Editing a minibinder against a diguanylate cyclase

The target was a diguanylate cyclase from Gammaproteobacteria.

Target sequence: MHIDHINISAPKAVLAIEKDFFCKVFQLAIGYRPNFSRNGYWLYATQTDSKDKNALVHLTESDEHSASPVKHYLDHVAFQLTGLARLLAKLDELGISYRTDSLPDIVMTQVFFTSPAGIGLEANFLNEIISP

Starting binder sequence: GPPTPAEQKRIKKAKKDVKKALDKLADIKEKVEAGIKAILKDARDLLKEVKALRKEVKGLDAYVLADVEVIIRLINYVINANSN

All structures and binding changes described here came from a model's predictions for each variant, and none was measured.

The first trial modified the starting template through Y63V+L74I, and its predicted affinity for the target held steady. Both edits lay in the binder's third helix. Val63 rested against target Pro69, as the tyrosine had, suggesting that this contact needed no ring. Ile74 kept the leucine's contacts with target Val14 and Ile17 but no longer reached Pro116. The template stayed as it was.

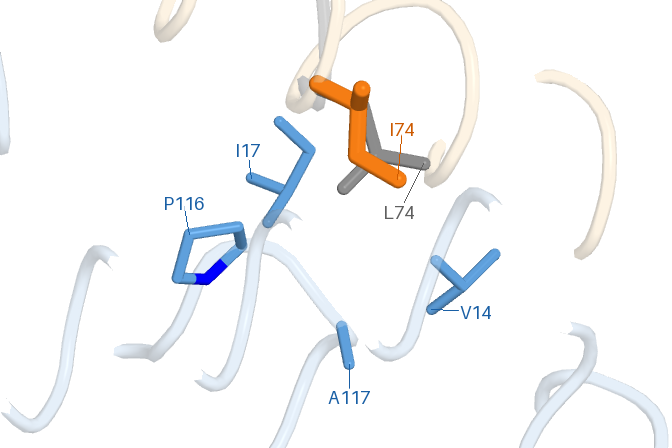
L74I beside target Val14, Ile17 and Pro116, with the old side chain in gray, the new one in orange and target residues in blue. The close-ups each come from a single predicted structure, whose polar contacts are dashed; a bond that most other predictions lack is treated as absent in the text.

Predicted binding after R73V+L74W was weaker. In the template's third helix, Arg73 had hydrogen-bonded to the backbone of target Pro116, while Leu74 lay against target Val14, Ile17 and Pro116. The variant could not be placed reliably, so its contacts were unknown. A valine side chain cannot donate that bond, and tryptophan may have been too bulky, but neither edit could be blamed alone.

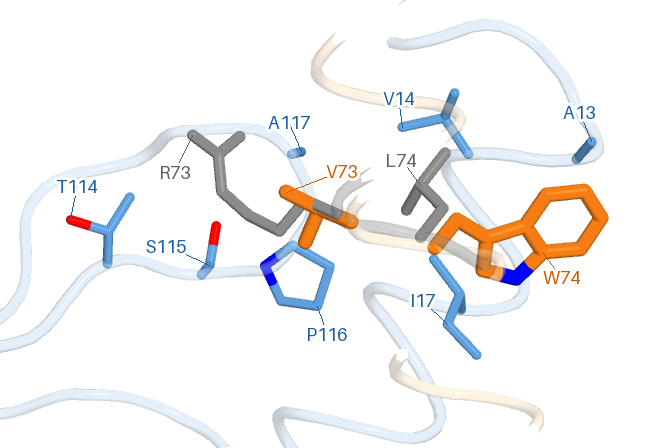
R73V+L74W near target Val14, Ile17, Pro116 and Ala117.

Introducing D67I+Y77H gave no real shift in modelled binding. The binder's Ile67 gave up the aspartate's hydrogen bond to the backbone of target Ala67. Further along the third helix, Tyr77 had nestled among target Ile17, Asp20, Phe21, Leu94, Ile96 and Pro116, hydrogen-bonding to Asp20 and the Phe21 backbone. The smaller histidine ring still met Ile17, Phe21 and Leu94 and bonded to Asp20, which may have been enough. Neither edit was kept.

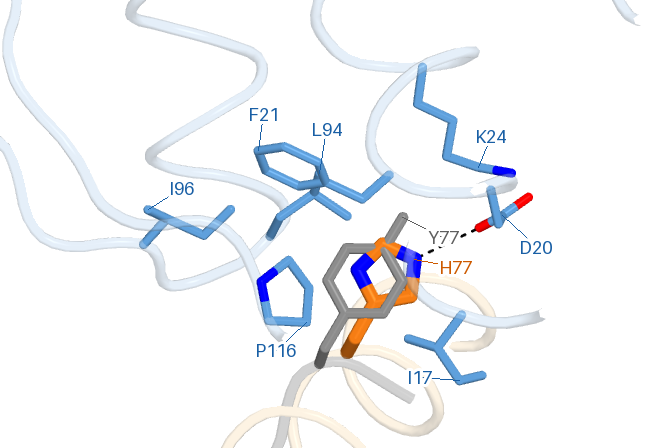
Y77H among target Ile17, Asp20, Phe21 and Leu94.

The binder was next altered through Y63F+L74G, and its computed affinity stayed about level. Phe63 preserved the contact with target Pro69. Gly74, having no side chain, only grazed target Ile17, while binder Val70 picked up target Val14. That neighbour may have partly compensated, though the contacts did not fully explain why removing the leucine cost so little. The template was unchanged.

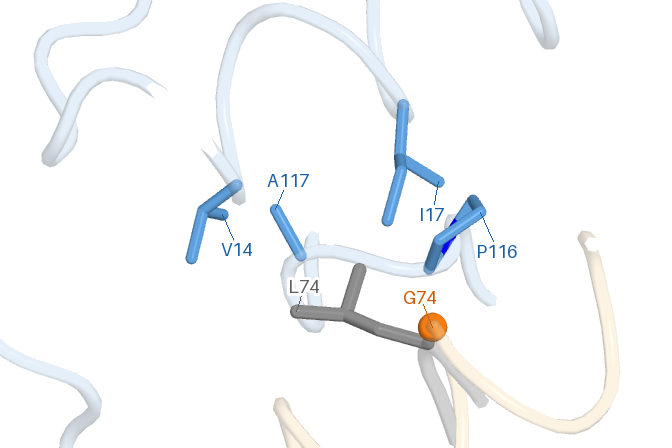
L74G opposite target Val14, Ile17 and Pro116.

Binding after Y77L+N80Y was predicted to be weaker. The edits removed the ring and hydroxyl of binder Tyr77, along with the amide through which binder Asn80 had hydrogen-bonded to the backbone of target Leu94. No trustworthy arrangement of the complex emerged. Disturbing both positions plausibly loosened this end of the third helix, and the pair was dropped.

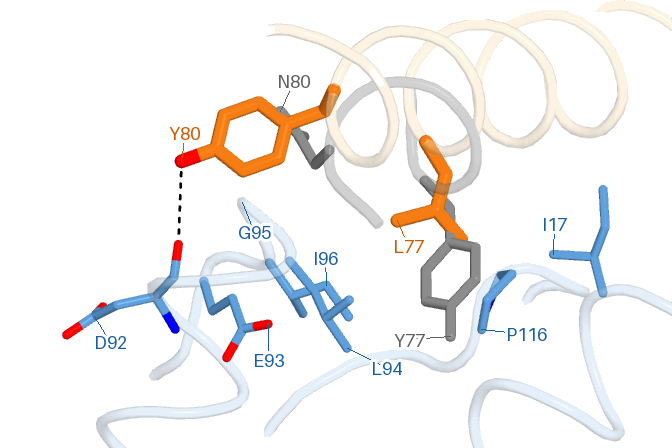
Y77L+N80Y near target Ile17, Leu94, Ile96 and Pro116.

Introducing I36D+D67T brought a large improvement in predicted binding. Binder position 36, in a loop, made no lasting target contact before or after, and Thr67 merely brushed target Ala67 where the aspartate had formed a hydrogen bond. The gains appeared in the binder's first helix: Leu25 and Lys29 now lay against target Ile17, and Lys29 formed a salt bridge with target Asp20. The edits may therefore have acted indirectly, helping another helix settle onto the target, although their shares could not be separated. This variant became the template.

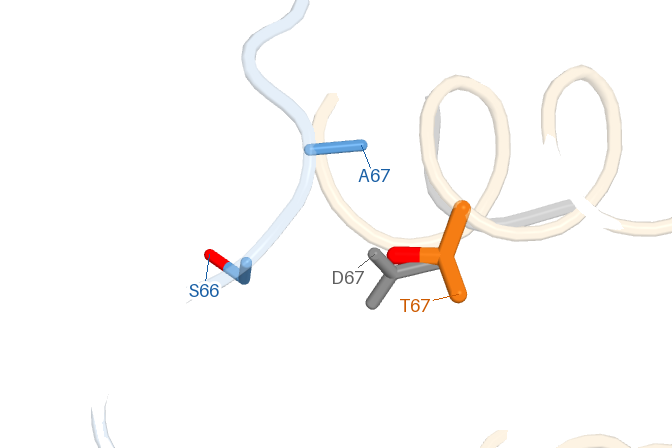
D67T beside target Ser66 and Ala67.

The new template was modified through K29F+A81D, and its expected affinity held steady. In the first helix, Phe29 exchanged the lysine's salt bridge for packing across target Ala16, Ile17 and Asp20. Near the end of the third helix, where alanine had hardly reached the target, Asp81 formed a salt bridge with target Lys24 but also approached the negative charge of target Asp20. Gains and costs may have cancelled, and the pair was set aside.

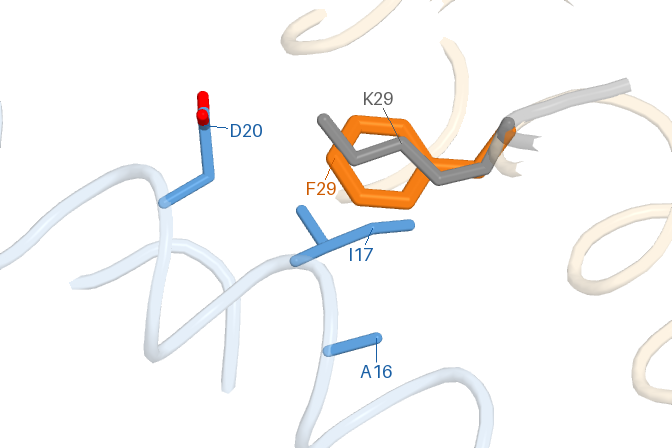
K29F against target Ala16, Ile17 and Asp20.

Modelled binding after K29P+A81F was much weaker. Pro29 made no stable contact where the lysine had engaged target Ile17 and Asp20, and binder Glu33 lost a salt bridge with target Lys19. Proline lacks the backbone hydrogen that a helix relies on, so distortion of the first helix was a likely cause. Phe81 leaned on target Lys24, and its bulk could also have contributed. Both edits were discarded.

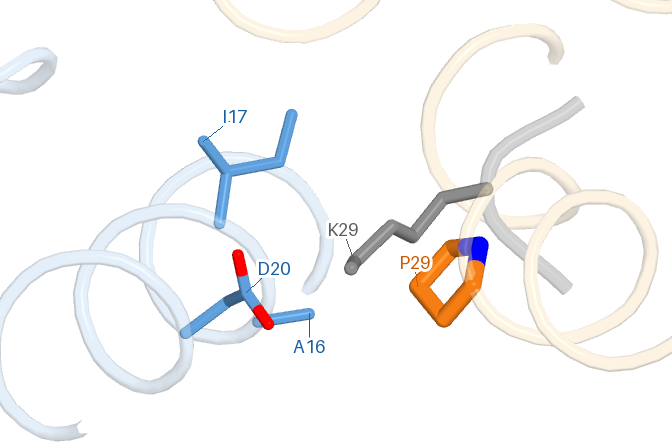
K29P near target Ala16, Ile17 and Asp20.

Putting in Y63I+Y77L produced a decline in predicted binding. Ile63 still met target Pro69. Leu77 retained target Ile17, Phe21 and Pro116, but lost the tyrosine's hydrogen bonds and its packing against target Asp20 and Leu94. Leucine at binder position 77 had now featured in two setbacks, suggesting that a flat ring suited this site better than a branched chain. The template remained in place.

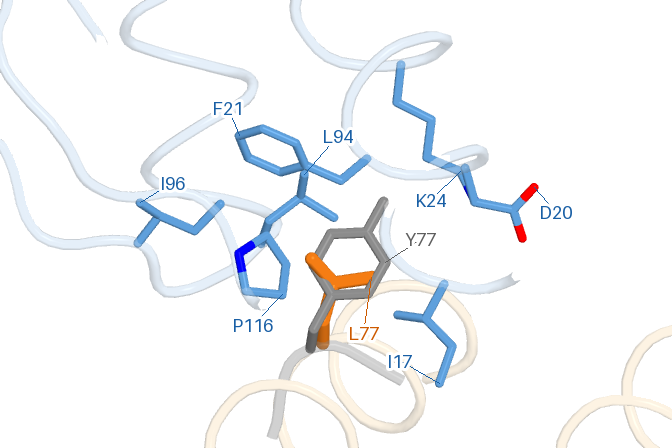
Y77L among target Ile17, Asp20, Phe21, Leu94 and Pro116.

The binder was then changed through L74V+Y77H, and its computed affinity fell. The shorter Val74 lost target Val14. His77 sat among target Ile17, Phe21, Leu94 and Pro116 but, unlike the earlier histidine, made no hydrogen bond to Asp20. Since each position had tolerated a smaller residue before, the cost may have come from shrinking both together or from the different template. Neither edit went forward.

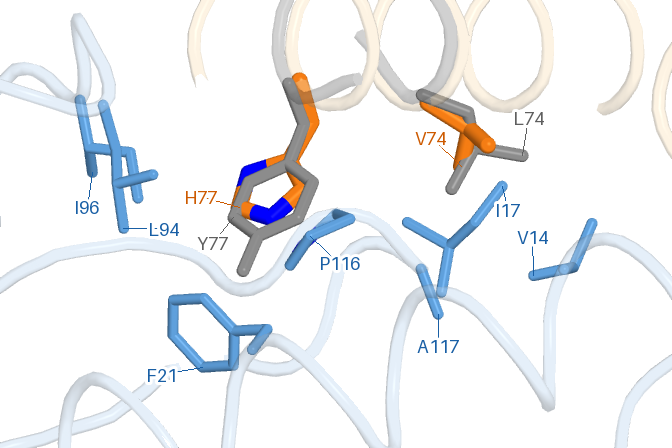
L74V+Y77H beside target Val14, Ile17, Phe21, Leu94 and Pro116.

Predicted binding after A26L+K29F was stronger. In the first helix, Ala26 had touched only target Ala13, whereas Leu26 also reached target Lys12, and binder Leu22 gained a contact with Ala13. Phe29 again traded the salt bridge for packing over target Ala16, Ile17 and Asp20. Large nonpolar side chains plausibly suited a target surface where small alanines left room. K29F had brought no gain alongside A81D, which hinted at a role for Leu26 without isolating it. Both edits joined I36D+D67T in the template.

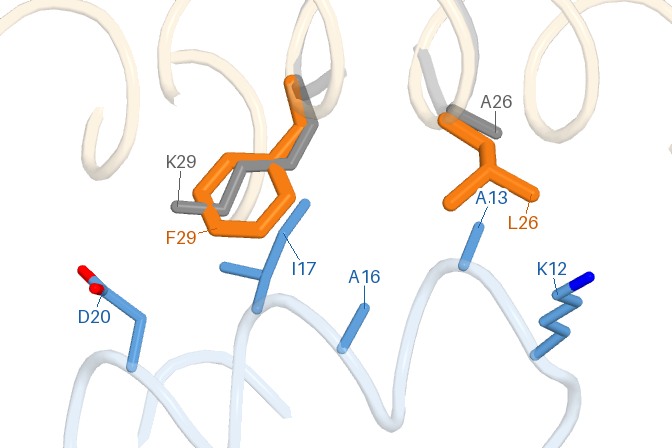
A26L+K29F along target Lys12, Ala13, Ala16, Ile17 and Asp20.

Introducing L74S+Y77F left modelled binding essentially unchanged. Ser74 kept only target Ile17, while binder Val70 moved into contact with target Val14. Phe77 lost the tyrosine's hydrogen bonds yet preserved its packing against target Ile17, Asp20, Phe21, Leu94 and Pro116. This suggested that, on this template, the ring mattered more than its hydroxyl. The edits were not adopted.

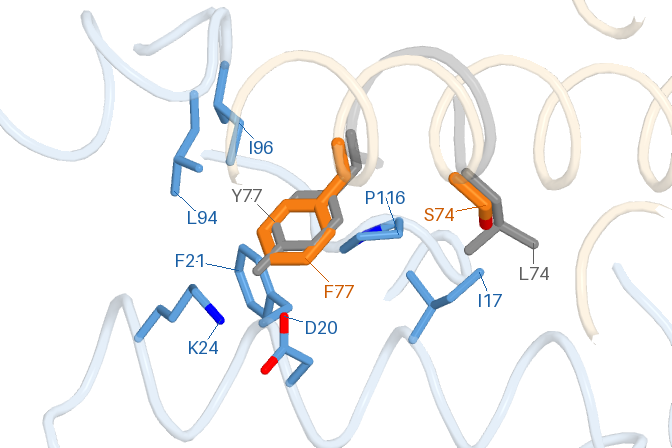
L74S+Y77F with target Ile17, Asp20, Phe21, Leu94 and Pro116.

The template was altered through F29I+A81S, and its predicted affinity dropped. Ile29 touched target Ala13 and Ile17 but left Ala16 and Asp20, and binder Leu25 lost its hold on target Ile17. Ser81, like the alanine before it, only skimmed the target. Isoleucine branches close to the backbone and may have changed how the first helix lay, though a cost from the serine could not be excluded. The pair was rejected.

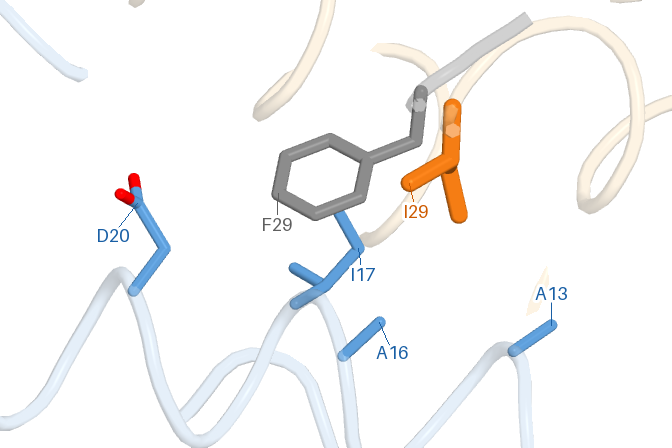
F29I near target Ala13, Ala16, Ile17 and Asp20.

Computed binding after L26W+N84K was about the same. Trp26 kept the leucine's contacts with target Lys12 and Ala13 and extended to Ala16, but binder Leu22 lost Ala13. At the binder's tip, Lys84 found no steady partner where asparagine had grazed target Glu93. The larger ring seemed to redistribute packing without improving it, and the template was retained.

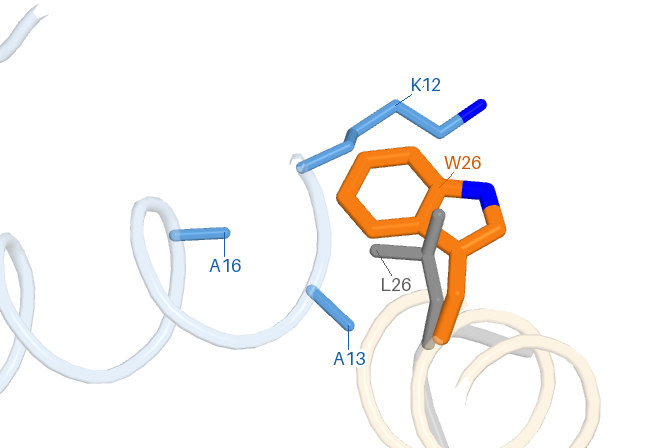
L26W beside target Lys12, Ala13 and Ala16.

Adding A62I+T67W yielded no appreciable shift in predicted binding. In the third helix, Ile62 met target Pro69 just as alanine had. Trp67 reached much further than threonine, lying against target Pro11, Val14, Ser66 and Ala67 and hydrogen-bonding to Ser66. The contacts did not explain why this broader footprint earned nothing, and neither edit was kept.

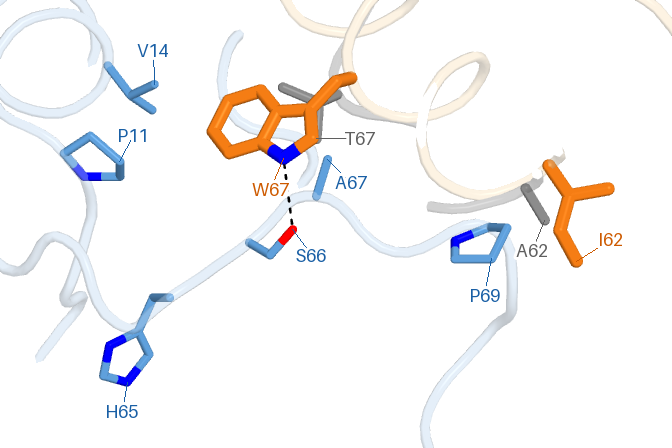
A62I+T67W near target Pro11, Val14, Ser66, Ala67 and Pro69.

The binder was modified through A66R+R73M, and its modelled affinity held steady. Arg66 lay along the same target loop residues as the alanine, namely Ala67, Ser68 and Pro69. Met73 stayed against target Pro116 without the arginine's hydrogen bond to its backbone. A long side chain able to cover the proline thus appeared sufficient in this combination. The template did not change.

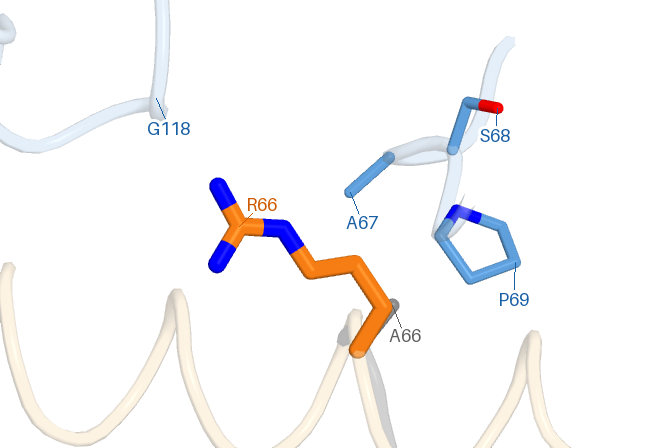
A66R beside target Ala67, Ser68, Pro69 and Gly118.

Binding after F29N+E33K was predicted to be much the same. In the first helix, Asn29 kept target Ile17 but lost Ala16 and Asp20. Binder Glu33 had sat near the similarly charged target Asp20, and Lys33 now sat near the similarly charged target Lys19. Reversing the charge apparently swapped one repulsion for another, while the tolerance for losing the ring went unexplained. These edits were left out.

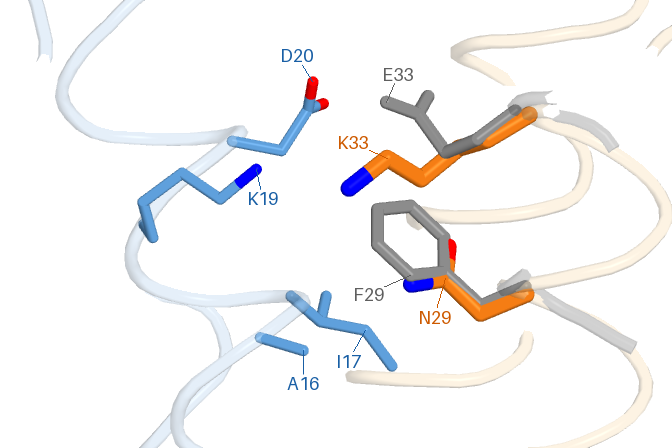
F29N+E33K opposite target Ala16, Ile17, Lys19 and Asp20.

Introducing L74F+A81I led to a decline in expected binding. Phe74 held the leucine's contacts and added target Ala117, but binder Val78 lost target Ile17. Ile81 rested on target Lys24, whereas alanine had brushed target Leu94. Extra bulk at either position may have nudged the third helix out of place, in keeping with the earlier variants carrying Trp74 or Phe81. The template was kept.

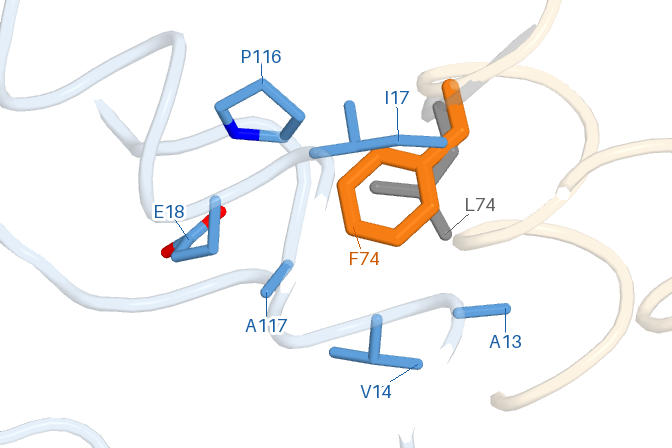
L74F among target Val14, Ile17, Pro116 and Ala117.

The best design overall carried A26L+K29F+I36D+D67T. Its interface was modelled with confidence, and its predicted binding was far better than that of the starting binder.

Final binder sequence: GPPTPAEQKRIKKAKKDVKKALDKLLDIFEKVEAGDKAILKDARDLLKEVKALRKEVKGLDAYVLATVEVIIRLINYVINANSN

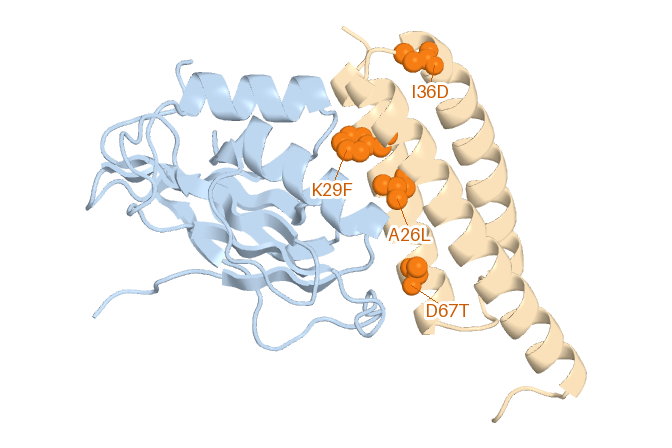
The whole final complex, with the target in pale blue, the binder in pale orange and the side chains that differ from the start as orange spheres.

Taken together, the predictions favored a binder that brought both its first and third helices onto the target around Ile17. Because every edit came paired with another, preferences at single positions remained inferences. On the third helix, position 77 was best served by tyrosine or phenylalanine, with its ring among target Ile17, Asp20, Phe21, Leu94 and Pro116. It was supported by a long side chain at binder position 73, by binder Asn80 bonding to the target backbone, and by leucine at binder position 74, where smaller residues were often tolerated. Binder positions 62, 63 and 66, facing the target loop around Pro69, accepted varied side chains without gain.

On the first helix, the predictions favored nonpolar coverage of the target from Lys12 to Asp20, supplied by binder Leu22, Leu25, Leu26 and Phe29, although Asn29 paired with Lys33 did about as well. They also strongly favored the binder's Asp36 and Thr67 as a pair, despite their having almost no direct contact with the target. They disfavored variants with proline or isoleucine at binder position 29, leucine at 77, an aromatic ring at 74, Val74 combined with His77, or a bulky nonpolar side chain at 81.